The starting design is a nanobody (VHH) directed at a DUF4136 domain-containing protein from Myxococcota, and it sits mainly against the target's helices. No binding was measured: every structure and outcome described here is computed.

Target sequence: MFAHRYVHRFVLLTALCSLVAGCDRPDERLSSPEATIATLFRAYGVEDLSEAEAQRMLREQRRFELVDRPSMLETFADFRVDEQEGMLGFVFGRLVARKSSLVIERTKDRAEVRAEGEEGSHPIVLIRDGAEWRFSLRQSVPPEIQRRLFEVHRRALALEQRAVNAQAR

Starting nanobody: EVQLVESGGGLVQAGGSLRLSCVASGIITDFNVMAWYRQPPGNERDWVATIYLHLTSYADSVKGRFTVSRDNAKNTLYLQMNSLEPEDTATYYCWDGYLEIWGQGTLVTVSS

Co-folded model of the target and the binder:
């Protein structure tokens, strides 16, 4: 009885979606702001990590290992590796540090994520594309922060080039 | 509400050193983009130094003389200022880009 009703509901949902011309079934990993946040956390293996444990790891400068890069990349609308690596870390770090205290304010096409008690802060932004939600790095990272991140990464690349040149000798 | 409180400013002779501290009342992490700014008397607030993860950068006017660091276990950002010059006289502000907040500032006066 119970399993039969699940199968019936599942088949009906699938049939309805197939009958709607141009219906793209949303990727369930991206089907809401909450789902997309959860997908990012799974990509870093931290979905089941408590907020207290995440904050402890952050304070101890422990590394969060990326375990599913394709899924991580799919959570962002506008990620470009060569210019935005620090912006990704900024978004992930803000979300994971307060992962059980996130508050989402949404409209039809945009969601703003902040932590409880941080209502004045610049939000992490998700945008809707069709039935799917993705982070916007450009809207999540204020211009002053983008400028600071660009400068630190540019300096890091220059230092790496000097180290490579020294090693080649 | 998280607050940033700077300390360590004061009067120092040219060539001297000071270490500024910025204590946050909430958690800070390596993922916080944090910076020091300064506002010379009668002038605009200028960027001094940035820290993010293990990466740092500096304004040209302080490069080689100033060092930014942080201790996340103490929720504290530091600015070590060496070889101070009279042109370094300013109110120094701590900034957290995640929270988009500023400290109230600490005055550094460098005498000739």
């Amino acid at each position: 009885m119970f399993a039969h009703r699940y199968v019936h509901r599942f088949v009906l949902l699938t049939a309805l979606c197939s009958l709607v011309a141009g219906c793209d079934r949303p990727d369930e990993r991206l089907s809401s702001p909450e789902a997309t946040i959860a997908t990012l956390f799974r990509a870093y293996g931290v979905e089941d990590l408590s907020e207290a444990e995440a904050q402890r790891m952050l304070r101890e400068q422990r590394r969060f290992e990326l375990v599913d890069r394709p899924s991580m990349l799919e959570t962002f609308a506008d990620f470009r590796v060569d210019e935005q690596e620090g912006m990704l870390g900024f978004v992930f770090g803000r979300l994971v540090a307060r992962k059980s205290s996130l508050v989402i304010e949404r409209t039809k096409d945009r969601a703003e994520v902040r932590a409880e008690g941080e209502e004045g802060s610049h939000p992490i932004v998700l945008i809707r594309d069709g039935a799917e939600w993705r982070f916007s790095l450009r809207q999540s990272v204020p211009p002053e922060i983008q400028r600071r991140l660009f400068e630190v990464h540019r300096r890091a690349l220059a230092l790496e080039q000097r180290a490579v040149n020294a090693q080649a000798r | 509400e998280v607050q940033l409180v700077e300390s360590g400013g004061g009067l120092v002779q040219a060539g001297g050193s000071l270490r500024l501290s910025c204590v946050a009342s909430g958690i800070i992490t390596d993922f916080n983009v944090m910076a020091w700014y300064r506002q010379p008397p009668g002038n605009e607030r200028d960027w001094v130094a940035t820290i993010y993860l293990h990466l740092t950068s500096y304004a040209d006017s302080v490069k080689g003389r100033f060092t930014v660091s942080r201790d996340n276990a103490k929720n504290t950002l530091y600015l070590q200022m060496n070889s101070l010059e009279p042109e370094d006289t300013a109110t120094y502000y701590c900034w957290d880009g995640y929270l988009e907040i500023w400290g109230q500032g600490t005055l550094v006066t460098v005498s000739s």

Residues are numbered sequentially along each chain, not by an antibody scheme. The binder's CDR2 lies along the target helix running from E144 to A156, with T50, Y52, L55 and S57 gathered around target V152 and with T56 hydrogen bonded to target R155. Binder Y37 and W47 in the framework and W95 in CDR3 meet the same helix, while V33 rests against target F90, I145 and L149. The rest of CDR1 reaches toward target L58 and Q61, and CDR3 extends to target R94, E118 and H122.

Each substitution is made in the working design, the best one so far, and judged against it.

D30G in the binder, compared with the starting design, produces looser predicted binding. Binder D30 rests against target Q61, whereas glycine only grazes target L58. Removing the side chain gives up a polar contact and may also make CDR1 more flexible, so that it costs more to hold in place.

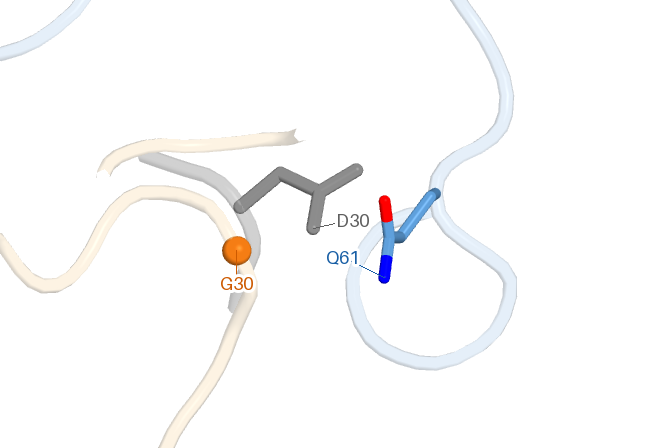
D30G beside target Q61, with the old side chain in gray, the new one in orange and target residues in blue. Each close-up shows one of several predicted models, with close polar atoms joined by dashes; the text follows the consensus of the predictions, so the two can differ.

With T50D, the modelled complex seems much more loosely bound. Binder T50 lies against target R148 and V152, but the aspartate design cannot be placed reliably. An acid near an arginine looks attractive on paper. However, it would also sit beside a valine, where shedding water from a charge is probably costly.

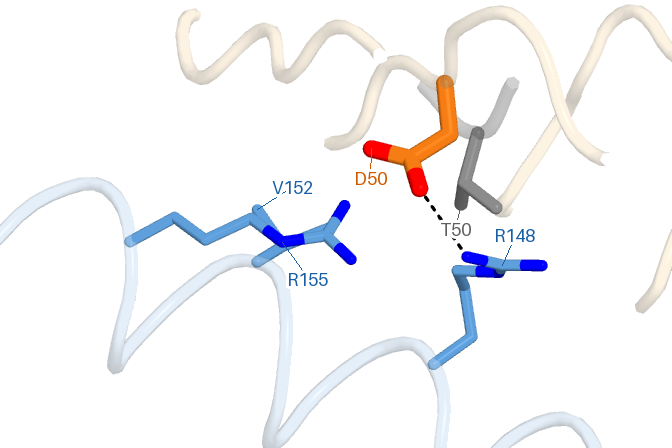
T50D with target R148, V152 and R155.

With the working design as the baseline, T50M sharply lowers predicted affinity. Again the contacts with target R148 and V152 give way to an uncertain placement. Since a charged and a greasy replacement both fare badly, the likely requirement is shape: threonine is compact and branches close to the backbone, unlike either of them.

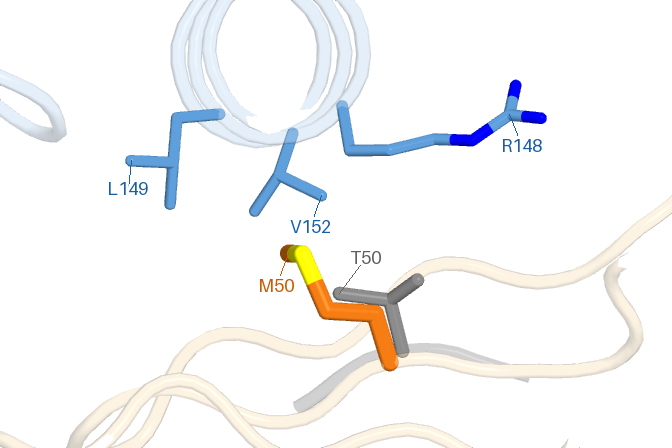
T50M with target R148, L149 and V152.

The prediction places Y52R far below the working design. The binder's tyrosine covers target L149, V152 and H153 and donates a hydrogen bond to the backbone of target F90. With arginine, no dependable arrangement emerges. A flexible, charged chain is presumably a poor stand-in for a flat ring on this largely nonpolar patch.

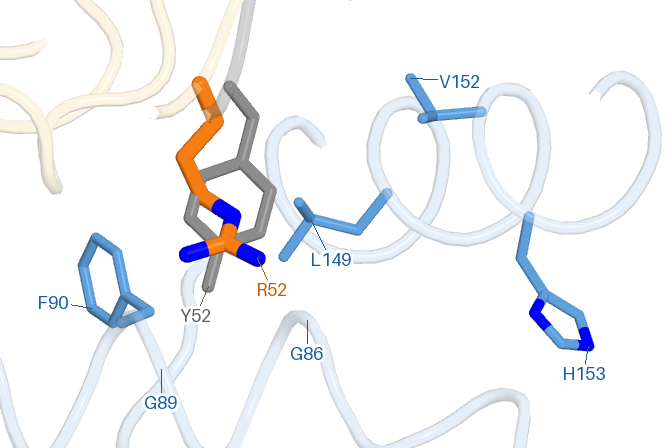
Y52R with target G86, G89, F90, L149, V152 and H153.

If the binder carries S57R, it is expected to bind much less strongly. Binder S57 nestles against target E151 and V152, and the arginine design has no trustworthy fit. Arginine could in principle pair with that glutamate, but there may be too little room, and target R148 and R155 bring positive charge nearby.

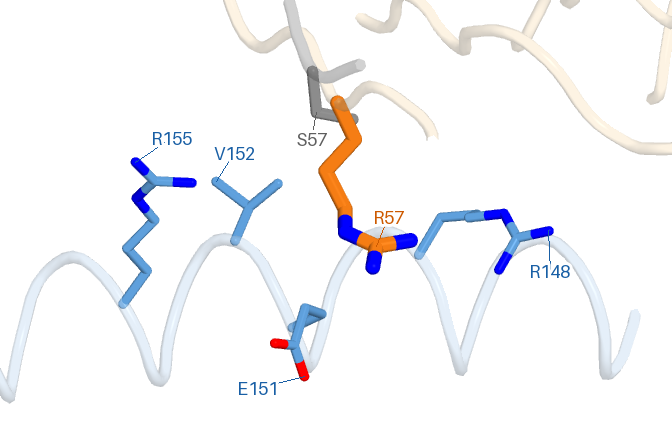
S57R with target R148, E151, V152 and R155.

When T29R is introduced, the modelled complex is tighter. Binder T29 touches target L58, whereas the arginine lies near target R98, a pairing of like charges that does not explain the gain. The surrounding contacts also shift. Binder D30 moves from target Q61 to R59, binder F31 trades target G93 for A97, and binder H54 picks up target Q61. Binder Y52 loses its hydrogen bond to target F90.

The benefit may come from this resettling rather than from the arginine's own contact. T29R is carried forward into the working design.

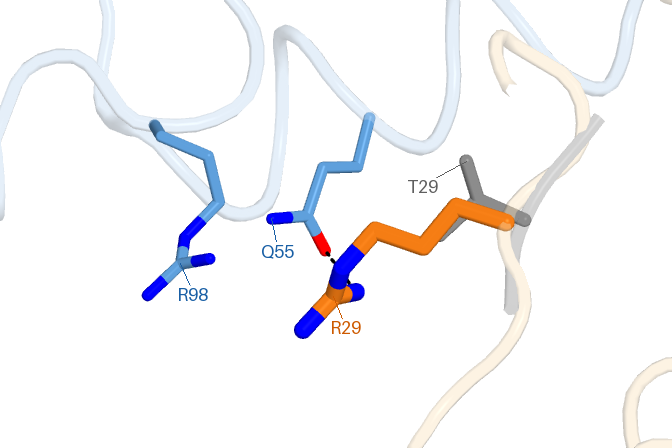
T29R with target Q55 and R98, the old binder laid onto the new pose.

Against this new working design, Y58H produces looser predicted binding. Binder Y58 leans on target R155, while histidine keeps no steady contact. A tyrosine ring is a good surface for an arginine to lie against, and the smaller ring probably serves less well. Further away, binder H54 leaves target Q61, binder E100 loses its hydrogen bond to target H122, and binder R29 draws away from target R98.

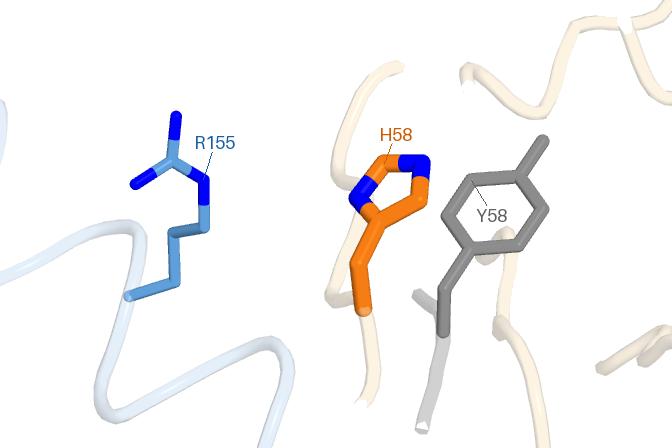
Y58H beside target R155.

With E100D, the predicted complex seems far more loosely bound. Binder E100 touches target H122 and hydrogen bonds to it, but the position of the aspartate design is uncertain. The charge is unchanged and the side chain is just one carbon shorter, which suggests that reach matters here. A chemically conservative substitution can still have a large effect.

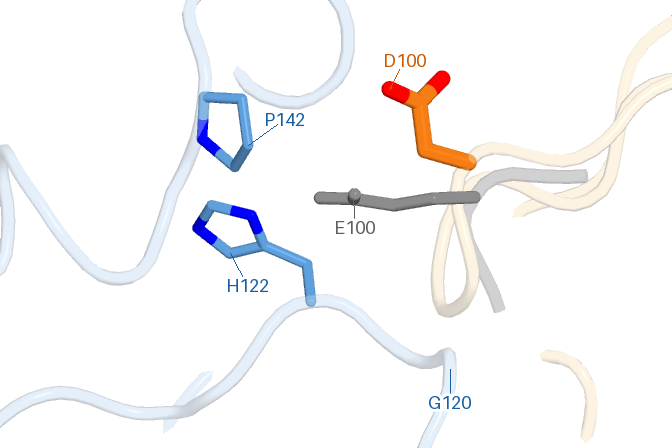
E100D with target G120, H122 and P142, the variant laid onto the earlier design's pose.

L53Y keeps predicted affinity at about the baseline. Binder L53 only brushes target L58, and tyrosine makes fuller contact with it. Binder Y52 also regains its bond to the backbone of target F90, but binder D30 and H54 lose target R59 and Q61, respectively. The gains and losses appear to cancel, and the working design keeps its leucine.

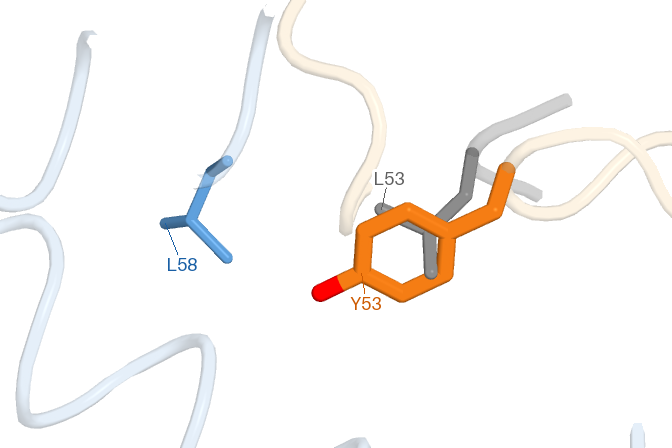
L53Y beside target L58.

Modelling places G97L well below the working design. Binder G97 makes only glancing contact with target I145, and the leucine design finds no convincing fit. A glycine beside a hydrophobic residue can look like a gap to fill. Yet the space may be too narrow, or CDR3 may need a backbone shape that glycine adopts most easily.

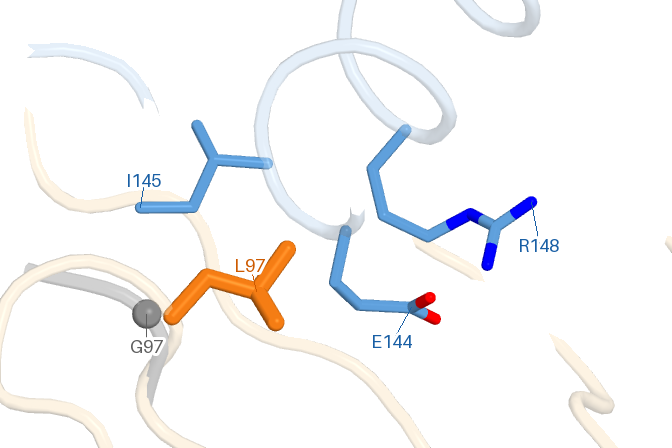
G97L with target E144, I145 and R148, the variant laid onto the earlier design's pose.

Given S57F, the binder is predicted to hold the target much less strongly. The serine's contacts with target E151 and V152 are replaced by no reliable arrangement. Phenylalanine is uncharged, so charge cannot explain both this result and that of S57R. Bulk is the more likely common cause.

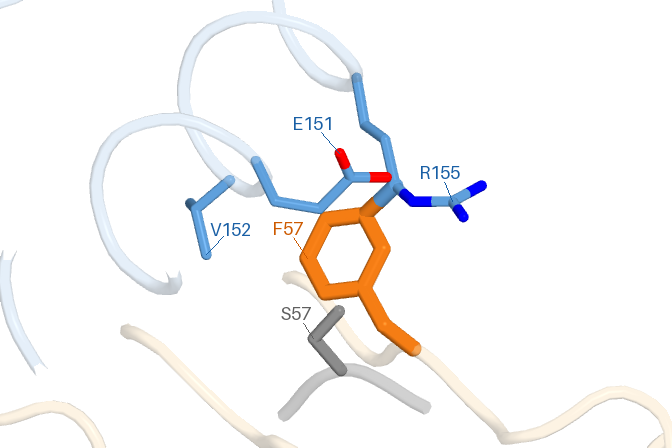
S57F with target E151, V152 and R155.

When D30L is introduced, the predicted complex is weaker. Binder D30 touches target R59, and leucine touches both R59 and L58. Elsewhere, binder Y52 recovers its bond to target F90 but loses H153, binder Y37 loses close contact with target E144, and binder E100 gains target P142. Binder R29 also moves away from target R98.

A side chain that touches more is therefore not necessarily better. Together with D30G, this suggests that an acid suits the polar patch around target R59 and Q61.

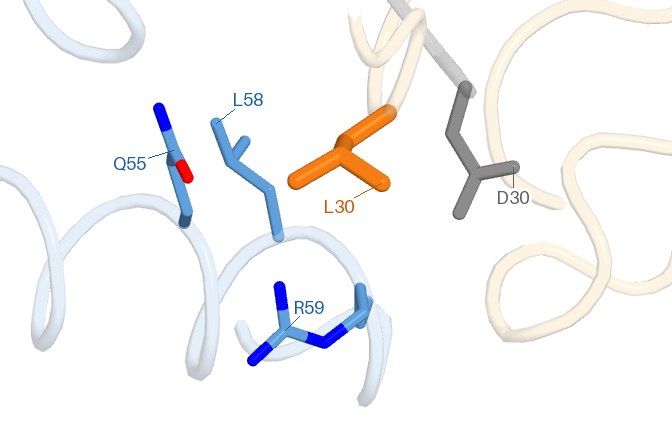
D30L with target Q55, L58 and R59.

Y98T in the binder produces tighter predicted binding than the working design. Binder Y98 touches target R94 and E118, hydrogen bonds to E118, and shares a backbone hydrogen bond with target H122. Threonine keeps only the contact with R94, while the hydrogen bond from binder E100 switches to the backbone of target H122.

These contacts do not readily explain the improvement, although a smaller side chain may let CDR3 settle more comfortably. Y98T joins T29R in the working design.

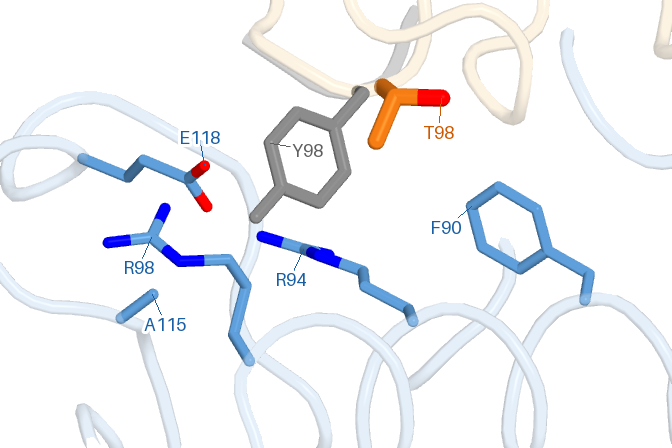
Y98T with target F90, R94, R98, A115 and E118.

With T56F, the modelled complex seems much more loosely bound than this updated design. Binder T56 holds target R155 through both its backbone and its side chain. Phenylalanine preserves the backbone hydrogen bond but has no hydroxyl for the other. That loss, perhaps compounded by the ring's bulk, probably accounts for the drop.

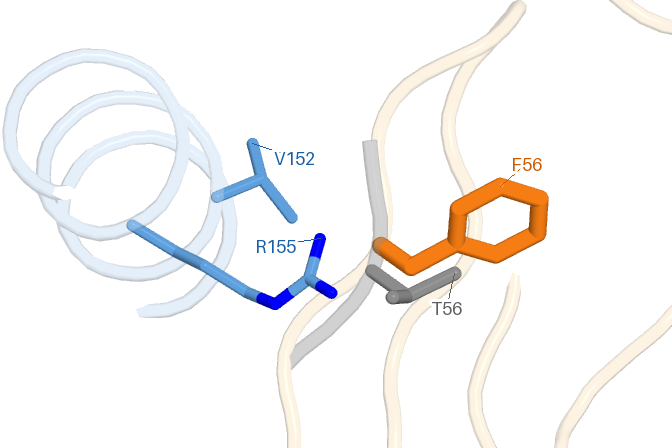
T56F with target V152 and R155.

S57F, now made alongside both T29R and Y98T, greatly lowers predicted affinity. As before, the serine sits against target E151 and V152, and the phenylalanine design cannot be positioned with confidence. The change in CDR3 has apparently done nothing to make room in CDR2.

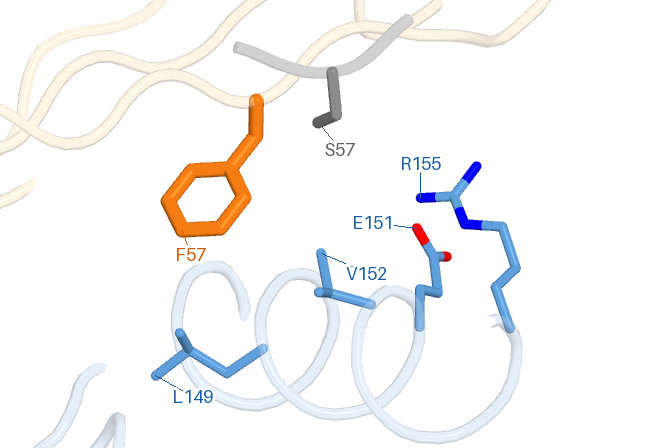
S57F with target L149, E151, V152 and R155.

The calculation puts Y52E far below the working design. Binder Y52 still covers target L149, V152 and H153, whereas the glutamate design has no well-defined placement. Charges of both signs have now fared badly here, which points to a need for the ring's broad, uncharged surface. The bond to target F90 seems secondary, since the working design does without it.

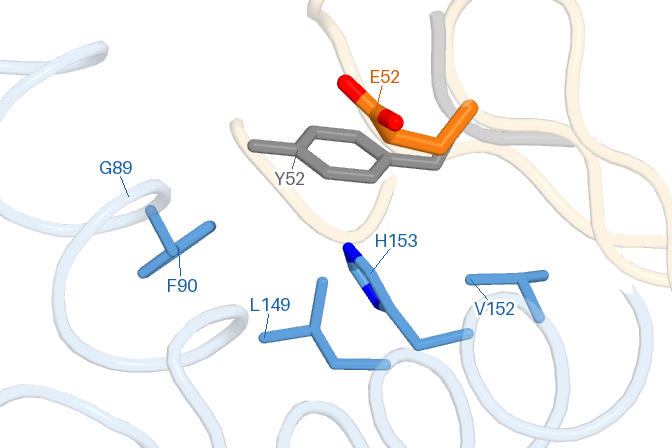
Y52E with target G89, F90, L149, V152 and H153, the variant laid onto the earlier design's pose.

If the binder is given R29S, it is expected to bind less strongly. Serine leaves the neighbourhood of target R98 and touches target L58, as the original threonine does. Binder F31 slips back from target A97 to G93, and binder D30 loses its contact with target R59, including a salt bridge present in the working design.

Both small residues at position 29 thus go with a similar CDR1 arrangement. This supports the inference that arginine helps by changing where its neighbours sit.

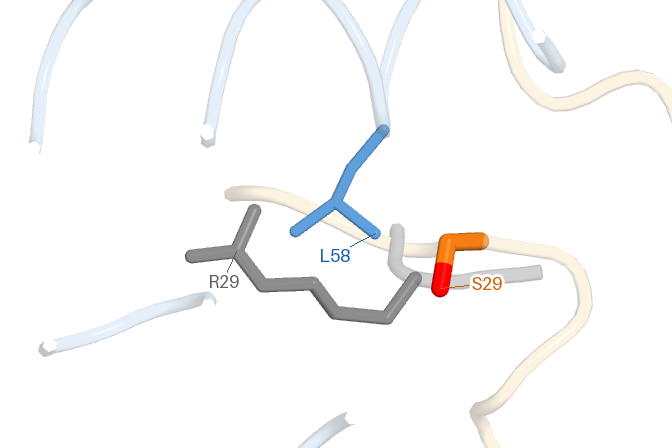
R29S beside target L58, the old binder laid onto the new pose.

The best design overall carries T29R and Y98T. It is predicted to bind far better than the starting design, though confidence in its modelled interface is only moderate.

Final nanobody: EVQLVESGGGLVQAGGSLRLSCVASGIIRDFNVMAWYRQPPGNERDWVATIYLHLTSYADSVKGRFTVSRDNAKNTLYLQMNSLEPEDTATYYCWDGTLEIWGQGTLVTVSS

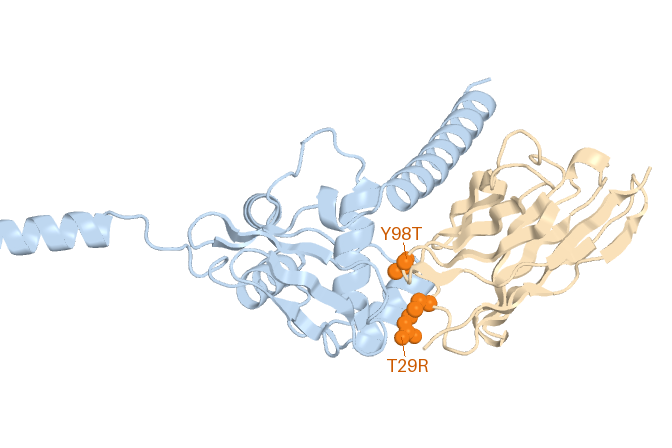
The whole final complex, with the target in pale blue, the binder in pale orange and the side chains that differ from the start as orange spheres.

For this target, the predictions favor a close fit along the helix bearing R148, V152 and R155. The binder does best with a compact threonine at 50, a small serine at 57, an aromatic ring at 52, and a hydroxyl at 56 and tyrosine at 58 to engage target R155. Binder V33, Y37, W47 and W95 also line this helix, although their tolerance for substitution is untested.

In CDR1, the predictions favor arginine at 29 together with aspartate at 30, which pairs with target R59. In CDR3 they favor glycine at 97, threonine over tyrosine at 98, and a glutamate at 100 long enough to reach target H122. Binder position 53 accepts either leucine or tyrosine.

They argue against added bulk at binder positions 50, 56, 57 and 97, against charge at 50 and 52, and against removing the acid at 30 or shortening it at 100.